The binder covered an exposed β-strand near the N-terminus of a bacterial PaaI family thioesterase, together with the face of a helix lying beside it. The binder was a 126-residue nanobody, numbered here sequentially along its chain and not by an antibody scheme. All structures and binding outcomes described below were computed, not measured.

Target sequence: MVAVESGRIRMRLSLRPEHLAPNGFLHAAVMITLADTACGYGALANLPQGASNFTTVELKCNFLGTARDGAIACDATPVHLGRSTQVWDAEVRDEASGQRLAMFRCTQLVLWPRS

Starting nanobody: QVQLQESGGGLVQAGGSLRLSCAASERISSFASVGWFRQGPGKEREFAAAIIWINGRTYYADSVKGRFTISRDNDKNTVYLQMNSLKPDDTAVYYCAAEHYIELNLEFKEEDMDYWGQGTQVTVSS

Backbone model:
Amino acid sequence: MVAVESGRIRMRLSLRPEHLAPNGFLHAAVMITLADTACGYGALANLPQGASNFTTVELKCNFLGTARDGAIACDATPVHLGRSTQVWDAEVRDEASGQRLAMFRCTQLVLWPRS
Amino acid sequence: QVQLQESGGGLVQAGGSLRLSCAASERISSFASVGWFRQGPGKEREFAAAIIWINGRTYYADSVKGRFTISRDNDKNTVYLQMNSLKPDDTAVYYCAAEHYIELNLEFKEEDMDYWGQGTQVTVSS
């Protein structure tokens, strides 16, 4: 088990032109990708002993802003770390300004080895 | 204030080995990644190796793959760089660096590092 301070996972993405939609706004899917990845690292680091993996069964994202350059940063935190399920929250922010760009929650199903 | 302190540098003959250590003033597990950069004579500082704290995965520059191994010791709050099969081109000041946020694309860029050590000299003689 990897110890993460307060259970928080921190990830970022330096923005490139391909991350922008044709209208010049950040692709919604890019923010989802960052948040989902951060939550996934959290889930793996917090699997119950004996569990083999996880899979995501639900996610929701509310988009509150955009960014066009610089970087976006994501902090993921656990909401529920159960034997069968985990729930993770993540927040995506503009790295430079701190402006919140998205709120994200997902539910992971904990996978157990067959015997 | 976060401080990183390298040790273990020195003079070694080509083909030899050294192990560098990086100790942190805060728990190293609070960083998203910890790694090593190096700056050879007349060269720009370049990435060498990194370890992602949460999952223990390691990443290496092509120039050091297979020869260098990065590892960690949570109890000692320390990250190590084991350097084997050293070549004169490995002569450089080696810097420990840490960042709070892992780049999604796993690019370890000098400008993204939040903290730097003072550096330790490694000299590989032919």
């Amino acid at each position: 088990m990897v110890a993460v301070e307060s259970g928080r996972i921190r990830m970022r993405l330096s923005l490139r032109p391909e991350h922008l939609a044709p209208n010049g706004f950040l692709h919604a899917a890019v923010m989802i990708t960052l948040a989902d990845t951060a939550c996934g690292y959290g889930a793996l680091a917090n699997l119950p002993q004996g569990a083999s993996n996880f899979t995501t069964v639900e996610l929701k994202c509310n988009f509150l802003g955009t960014a066009r350059d610089g970087a976006i940063a994501c902090d993921a935190t656990p909401v529920h770390l159960g034997r069968s399920t985990q729930v993770w929250d993540a927040e995506v922010r503009d790295e430079a300004s701190g402006q919140r760009l998205a709120m994200f929650r997902c539910t992971q199903l904990v996978l157990w080895p067959r015997s | 204030q976060v401080q990183l302190q390298e040790s273990g540098g020195g003079l070694v003959q080509a083909g030899g080995s050294l192990r560098l250590s990086c100790a942190a003033s805060e728990r190293i597990s609070s960083f998203a990644s910890v790694g090593w950069f190096r700056q050879g004579p007349g060269k720009e500082r370049e990435f060498a190796a990194a370890i992602i704290w949460i999952n223990g995965r390691t990443y290496y520059a092509d120039s050091v793959k297979g020869r260098f191994t990065i590892s960690r010791d949570n109890d000692k709050n320390t990250v190590y760089l084991q350097m084997n099969s050293l070549k004169p081109d490995d002569t450089a000041v080696y810097y420990c660096a840490a960042e709070h946020y892992i780049e999604l694309n796993l690019e370890f860029k000098e400008e993204d590092m939040d903290y730097w050590g003072q550096g330790t000299q490694v000299t590989v003689s032919s």

In the starting model, binder CDR3 ran along the target strand, with Ile102 and Leu104 hydrogen-bonding to its backbone at Arg10 and Arg12. Binder Tyr101 lay across the strand, Glu103 and Asp112 formed salt bridges with target Arg12, and Leu104 and CDR2 residue Ile54 reached the helix. Each candidate was made from the best design so far, the incumbent, and compared with it. All substitutions were in the binder.

Ile54 to Phe, Tyr101 to Gln and Ile102 to Gln together appeared to impair predicted binding severely. The original side chains had offered nonpolar surface to the target: Ile54 to Ile9, Tyr41 and Ala45, Tyr101 to Arg10 through Arg12 and Ala73, and Ile102 to Met11. The candidate could not be placed reliably on the target, so its contacts were unknown and no single substitution could be blamed.

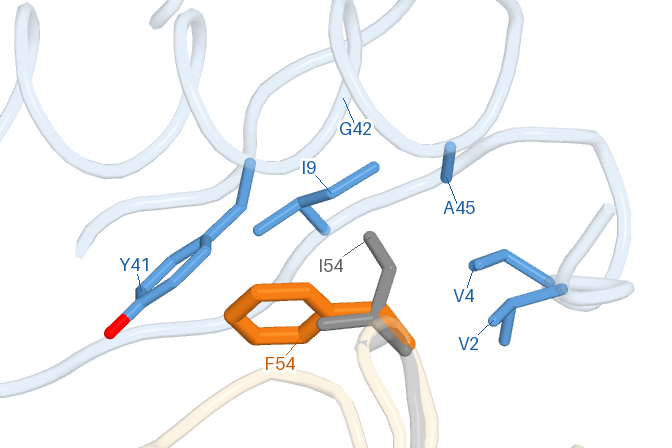
Ile54 to Phe, overlaid on the earlier design's pose near target Ile9, Tyr41 and Ala45, with the old side chain gray, the new one orange and target residues blue. Throughout, dashed lines are the polar contacts of just the one model drawn; some don't hold up in repeat predictions, and the text doesn't count them.

For the Glu103 to Thr candidate, binding was expected to be weaker than the incumbent's. The glutamate had lain against target Arg12 and Leu13, pairing with the arginine's charge and hydrogen-bonding to Ser14. Threonine kept only the packing with Arg12, and binder Tyr101 lost its hydrogen bond to target Asp75. A short, branched side chain may have been a poor partner for the long arginine.

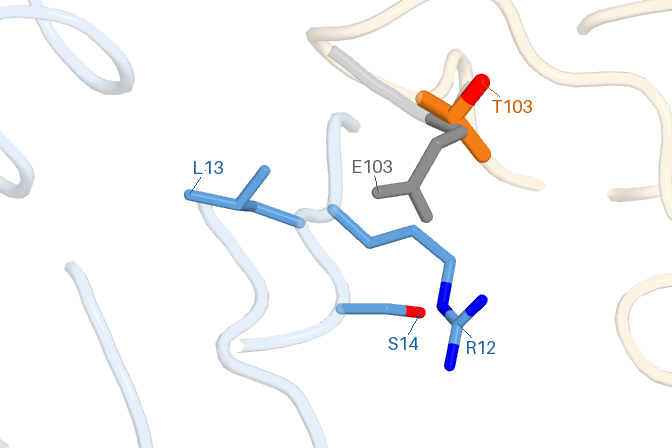
Glu103 to Thr, with target Arg12, Leu13 and Ser14.

With Ala32 to Gly in CDR1 and His100 to Leu in CDR3, predicted binding improved. Both original residues had only grazed target Arg10. Gly32 lost that contact, whereas Leu100 settled against the arginine, plausibly along the nonpolar part of its side chain. Binder Glu107 also gained a salt bridge with target Arg16, although binder Lys109 came near the same positive charge. The pair was carried forward, with the share of each unresolved.

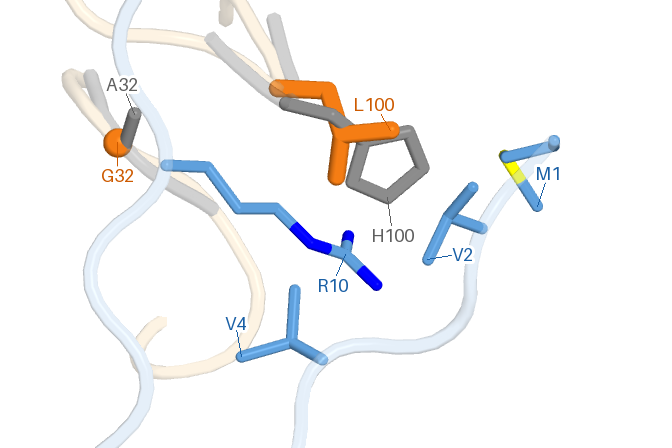
His100 to Leu and Ala32 to Gly, with target Val2, Val4 and Arg10.

A candidate carrying Ser30 to Asn, Ser33 to Ala and Glu103 to Gln roughly matched the incumbent in predicted binding. In CDR1, position 30 traded a light touch on target Arg10 for one on Val2, and position 33 stayed out of contact. Gln103 still rested against target Arg12 but lost the salt bridge and the bond to the Ser14 backbone, and the Tyr101 bond to target Asp75 also disappeared. Unless the other substitutions compensated, length seemed to matter more than charge at position 103. The incumbent was retained.

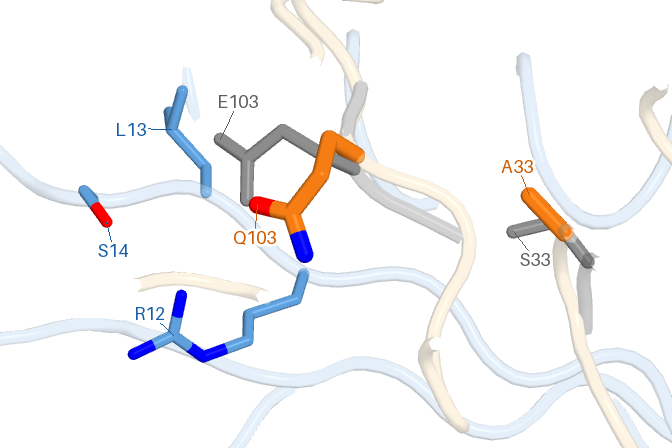
Glu103 to Gln and Ser33 to Ala, with target Arg12, Leu13 and Ser14.

Ser30 to Lys, Ile54 to Thr and Tyr101 to His appeared to weaken modelled binding. Lys30 brushed target Val4 in place of Arg10, and Thr54 only skimmed the Ile9, Tyr41 and Ala45 patch that isoleucine had covered. His101 stayed on the strand but lost the tyrosine's contact with target Ala73 and its hydrogen bonds to Asp75 and Arg93. Binder Glu103 also lost its bond to target Ser14. Smaller, more polar side chains at 54 and 101 were a plausible cause, though neither was isolated.

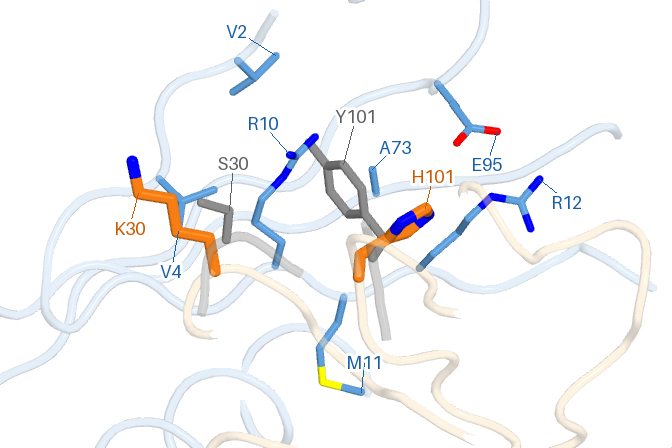
Tyr101 to His and Ser30 to Lys, with target Val4, Arg10, Met11, Arg12 and Ala73.

For Met113 to Phe, binding was expected to be stronger than the incumbent's. Neither side chain at this CDR3 position made lasting contact with the target, so the contacts did not explain the gain. The ring may have supported the loop from within the nanobody. Phe113 was carried forward.

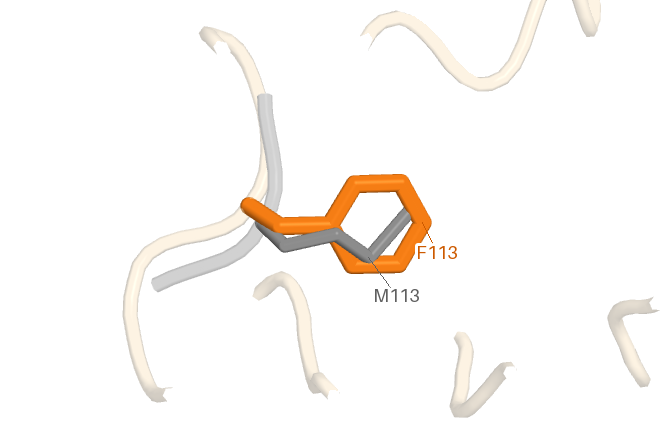
Met113 to Phe, with no target residue close enough to be drawn.

With Ser30 to Asn alone, predicted binding held steady. Asparagine, like serine, made only glancing contact with target Arg10, as might be expected of a small polar residue at the rim. Binder Ile102 gained contact with target Tyr41, without evident benefit, and the substitution was not adopted.

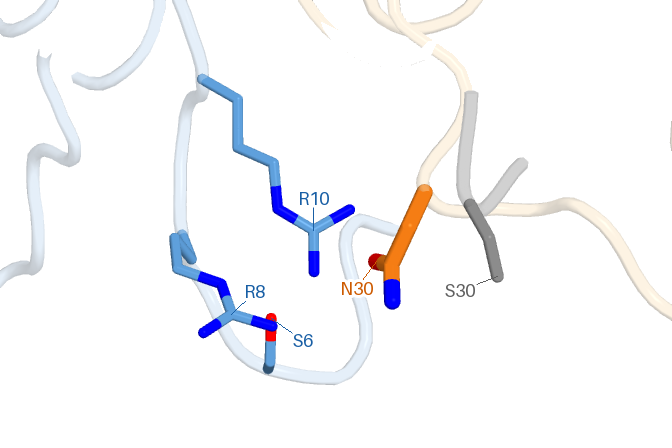
Ser30 to Asn, with target Ser6, Arg8 and Arg10.

The candidate with Ser29 to Trp was predicted to bind about as well as the incumbent. This CDR1 serine had made no consistent target contact, and the much larger tryptophan only brushed target Glu5. The ring apparently found little surface to bury, and Ser29 stayed.

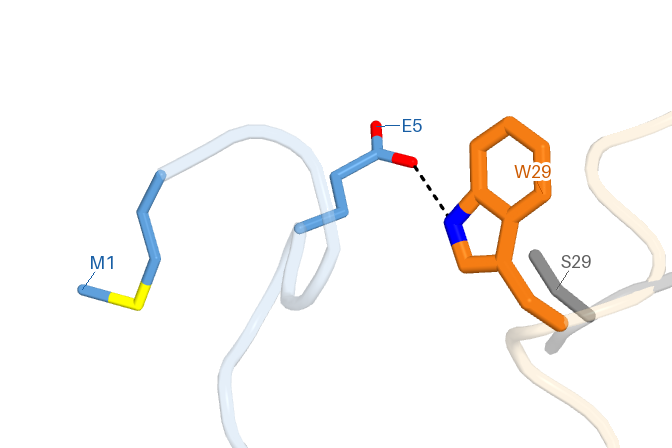
Ser29 to Trp, with target Met1 and Glu5.

Asn55 to Ser appeared to impair predicted binding. Both residues at this CDR2 position lay against Tyr41 of the target helix. Binder Ile52 and Ile102 gained contact with that ring, while Tyr101 lost its hydrogen bond to target Asp75. These mixed changes gave no clear reason for the decline.

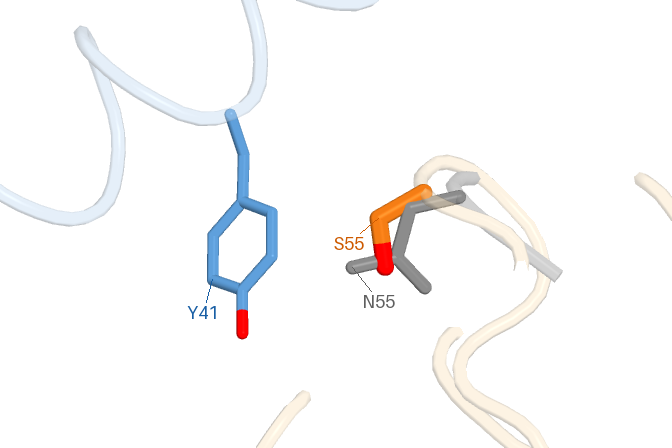
Asn55 to Ser, with target Tyr41.

For Ile54 to Leu with Leu104 to Thr, binding was expected to be far weaker than the incumbent's. Leu104 had sat among target Met11, Leu13, Leu34 and Thr37, between strand and helix. Threonine kept the backbone pairing with Arg12 and added a hydrogen bond there, but gave up all of that packing. Leu54 retained target Tyr41 and lost Ile9 and Ala45. Binder Ile102 gained Tyr41 and Asn105 bonded to target Ser14, while Tyr101 and Glu103 lost their bonds to Asp75 and Ser14. The new polar contacts probably could not repay the loss of buried nonpolar surface.

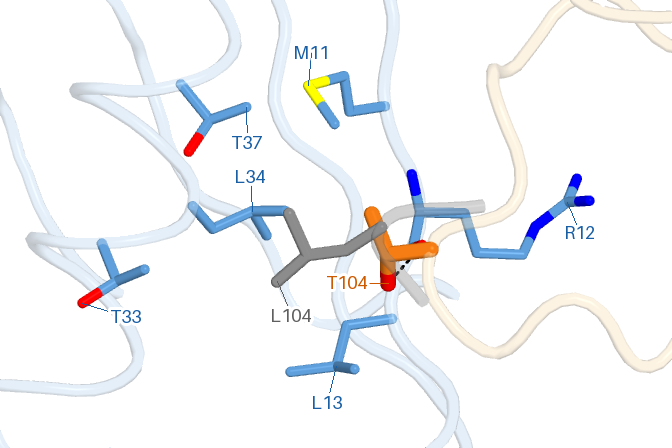
Leu104 to Thr, with target Met11, Arg12, Leu13, Leu34 and Thr37.

With Ser30 to Asn, Trp53 to Ile and Ile54 to Val, predicted binding improved. Asn30 now made a backbone hydrogen bond to target Arg10, and CDR2 position 53 remained clear of the target. Val54 kept target Ile9 but released Tyr41 and Ala45. Binder Ile102 picked up Tyr41, and Tyr101 lost its bond to target Asp75. Because Asn30 alone had been neutral, the gain probably involved the CDR2 substitutions, singly or in combination with it. All three were carried forward.

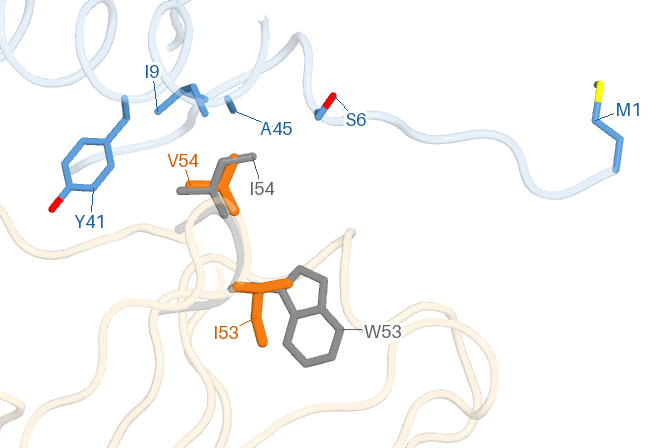
Ile54 to Val and Trp53 to Ile, with target Ile9, Tyr41 and Ala45.

A candidate carrying Tyr101 to Trp, Leu106 to Lys and Lys109 to Thr, all in CDR3, fell far below the incumbent in predicted binding. Trp101 kept the tyrosine's contacts and added target Cys74. Lys106 hydrogen-bonded to target Tyr41, which leucine had only grazed, and binder Ile52 also met that ring. Thr109 removed the like-charge approach to target Arg16. These changes looked favorable and did not account for the large loss.

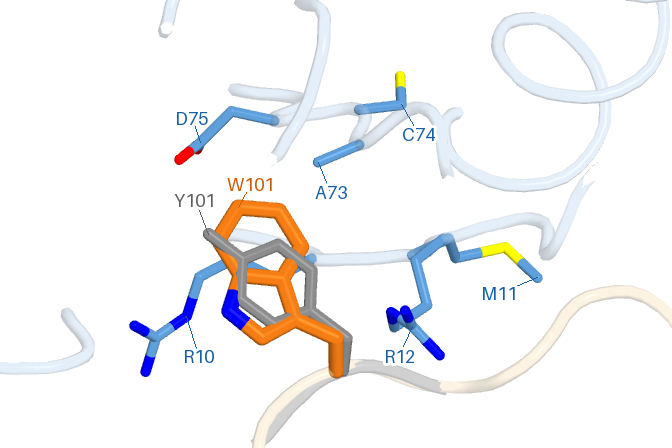
Tyr101 to Trp, with target Arg10, Met11, Arg12, Ala73 and Cys74.

Asn105 to Asp appeared to have no appreciable effect on predicted binding. The CDR3 asparagine had lightly touched target Leu13, whereas aspartate formed a salt bridge with Arg16 in the loop after the strand. An ion pair there may have gained little over hydration of the separate charges. Asn105 was retained.

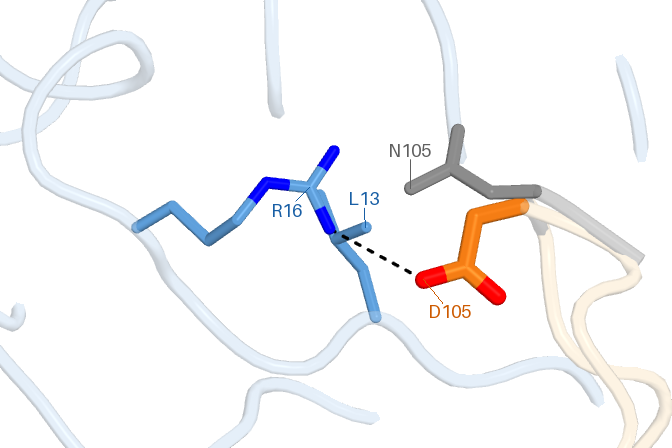
Asn105 to Asp, with target Leu13 and Arg16.

For Lys109 to Arg, binding was expected to be on par with the incumbent's. Arginine added a hydrogen bond to target Ser14 but, like lysine, held a positive charge near target Arg16. The extra bond seemed to be worth little, and Lys109 stayed.

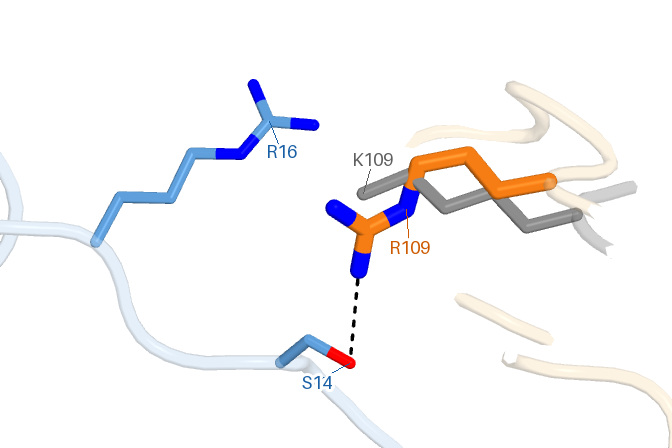
Lys109 to Arg, with target Ser14 and Arg16.

With Asn55 to Trp, Leu104 to Trp and Lys109 to Glu, predicted binding worsened sharply. Trp55 extended from target Tyr41 to Leu44, and Trp104 added Thr33 to the leucine's contacts while keeping the backbone pairing. Glu109 ended the like-charge approach to target Arg16 but found no partner, and binder Tyr101 regained target Asp75. The bulky rings may have crowded the helix, but the contacts did not establish a cause.

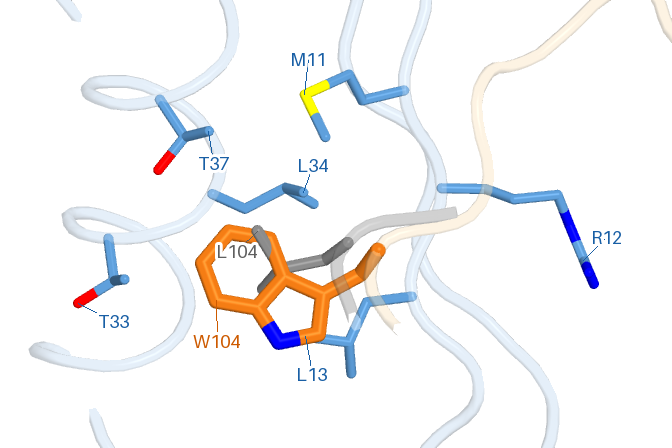
Leu104 to Trp, with target Met11, Leu13, Thr33, Leu34 and Thr37.

The candidate with Asn55 to Ser, Glu99 to Asp and Glu103 to Gln was predicted to outperform the incumbent. Ser55 remained against target Tyr41, where binder Ile52 and Val54 now joined it. Position 99 in CDR3 made no lasting target contact in either form. Glu103 had already lost its salt bridge in the incumbent, so glutamine preserved what remained, the packing with target Arg12. Closer gathering of CDR2 around Tyr41 may have helped, but Ser55 alone had been unfavorable in an earlier background, so any benefit from it depended on context. All three were kept.

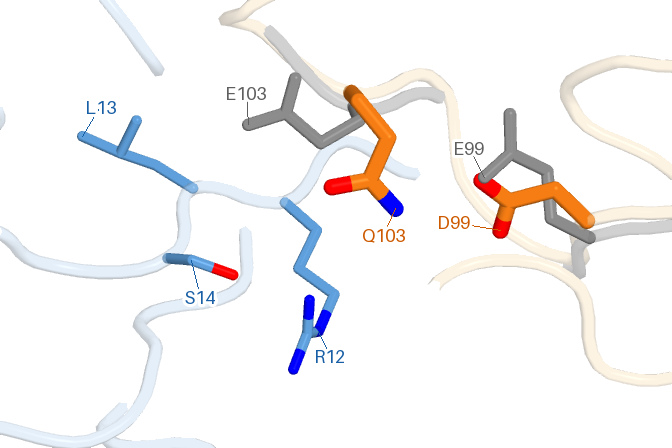
Glu103 to Gln and Glu99 to Asp, with target Arg12, Leu13 and Ser14.

This design was the best overall, with a confidently modelled interface and predicted binding far better than at the start. It carried Asn30, Gly32, Ile53, Val54, Ser55, Asp99, Leu100, Gln103 and Phe113.

Final nanobody: QVQLQESGGGLVQAGGSLRLSCAASERISNFGSVGWFRQGPGKEREFAAAIIIVSGRTYYADSVKGRFTISRDNDKNTVYLQMNSLKPDDTAVYYCAADLYIQLNLEFKEEDFDYWGQGTQVTVSS

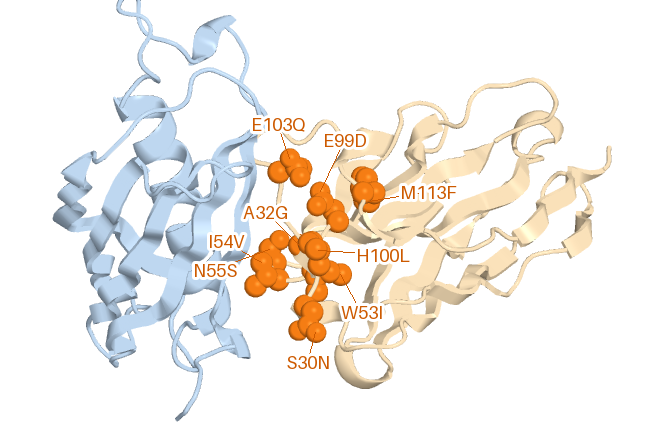
The final complex, with the target pale blue, the binder pale orange and side chains that differ from the start shown as orange spheres.

Overall, the predictions favored a binder that paired its backbone with target Arg10 and Arg12 and covered the adjoining nonpolar surface. The core was binder Tyr101 across the strand, Ile102 against target Met11 and Tyr41, and a medium-sized aliphatic residue, Leu104, between strand and helix. Position 103 suited a long polar side chain, not necessarily charged, alongside target Arg12. In CDR2, the favored arrangement placed an aliphatic, β-branched residue at 54 against target Ile9, with Ile52 and Ser55 around Tyr41. At the periphery, binder Arg27, Glu107 and Asp112 formed salt bridges with target Glu5, Arg16 and Arg12, respectively.

The predictions argued against threonine at 103. They also disfavored every candidate that replaced Tyr101, Ile102 or Leu104, or placed Phe, Leu or Thr at 54 or Trp at 55, although those substitutions were tested only in combinations. Added bulk at 29 and extra polar contacts from 105 or 109 brought no predicted gain, whereas phenylalanine at 113 was favored without touching the target.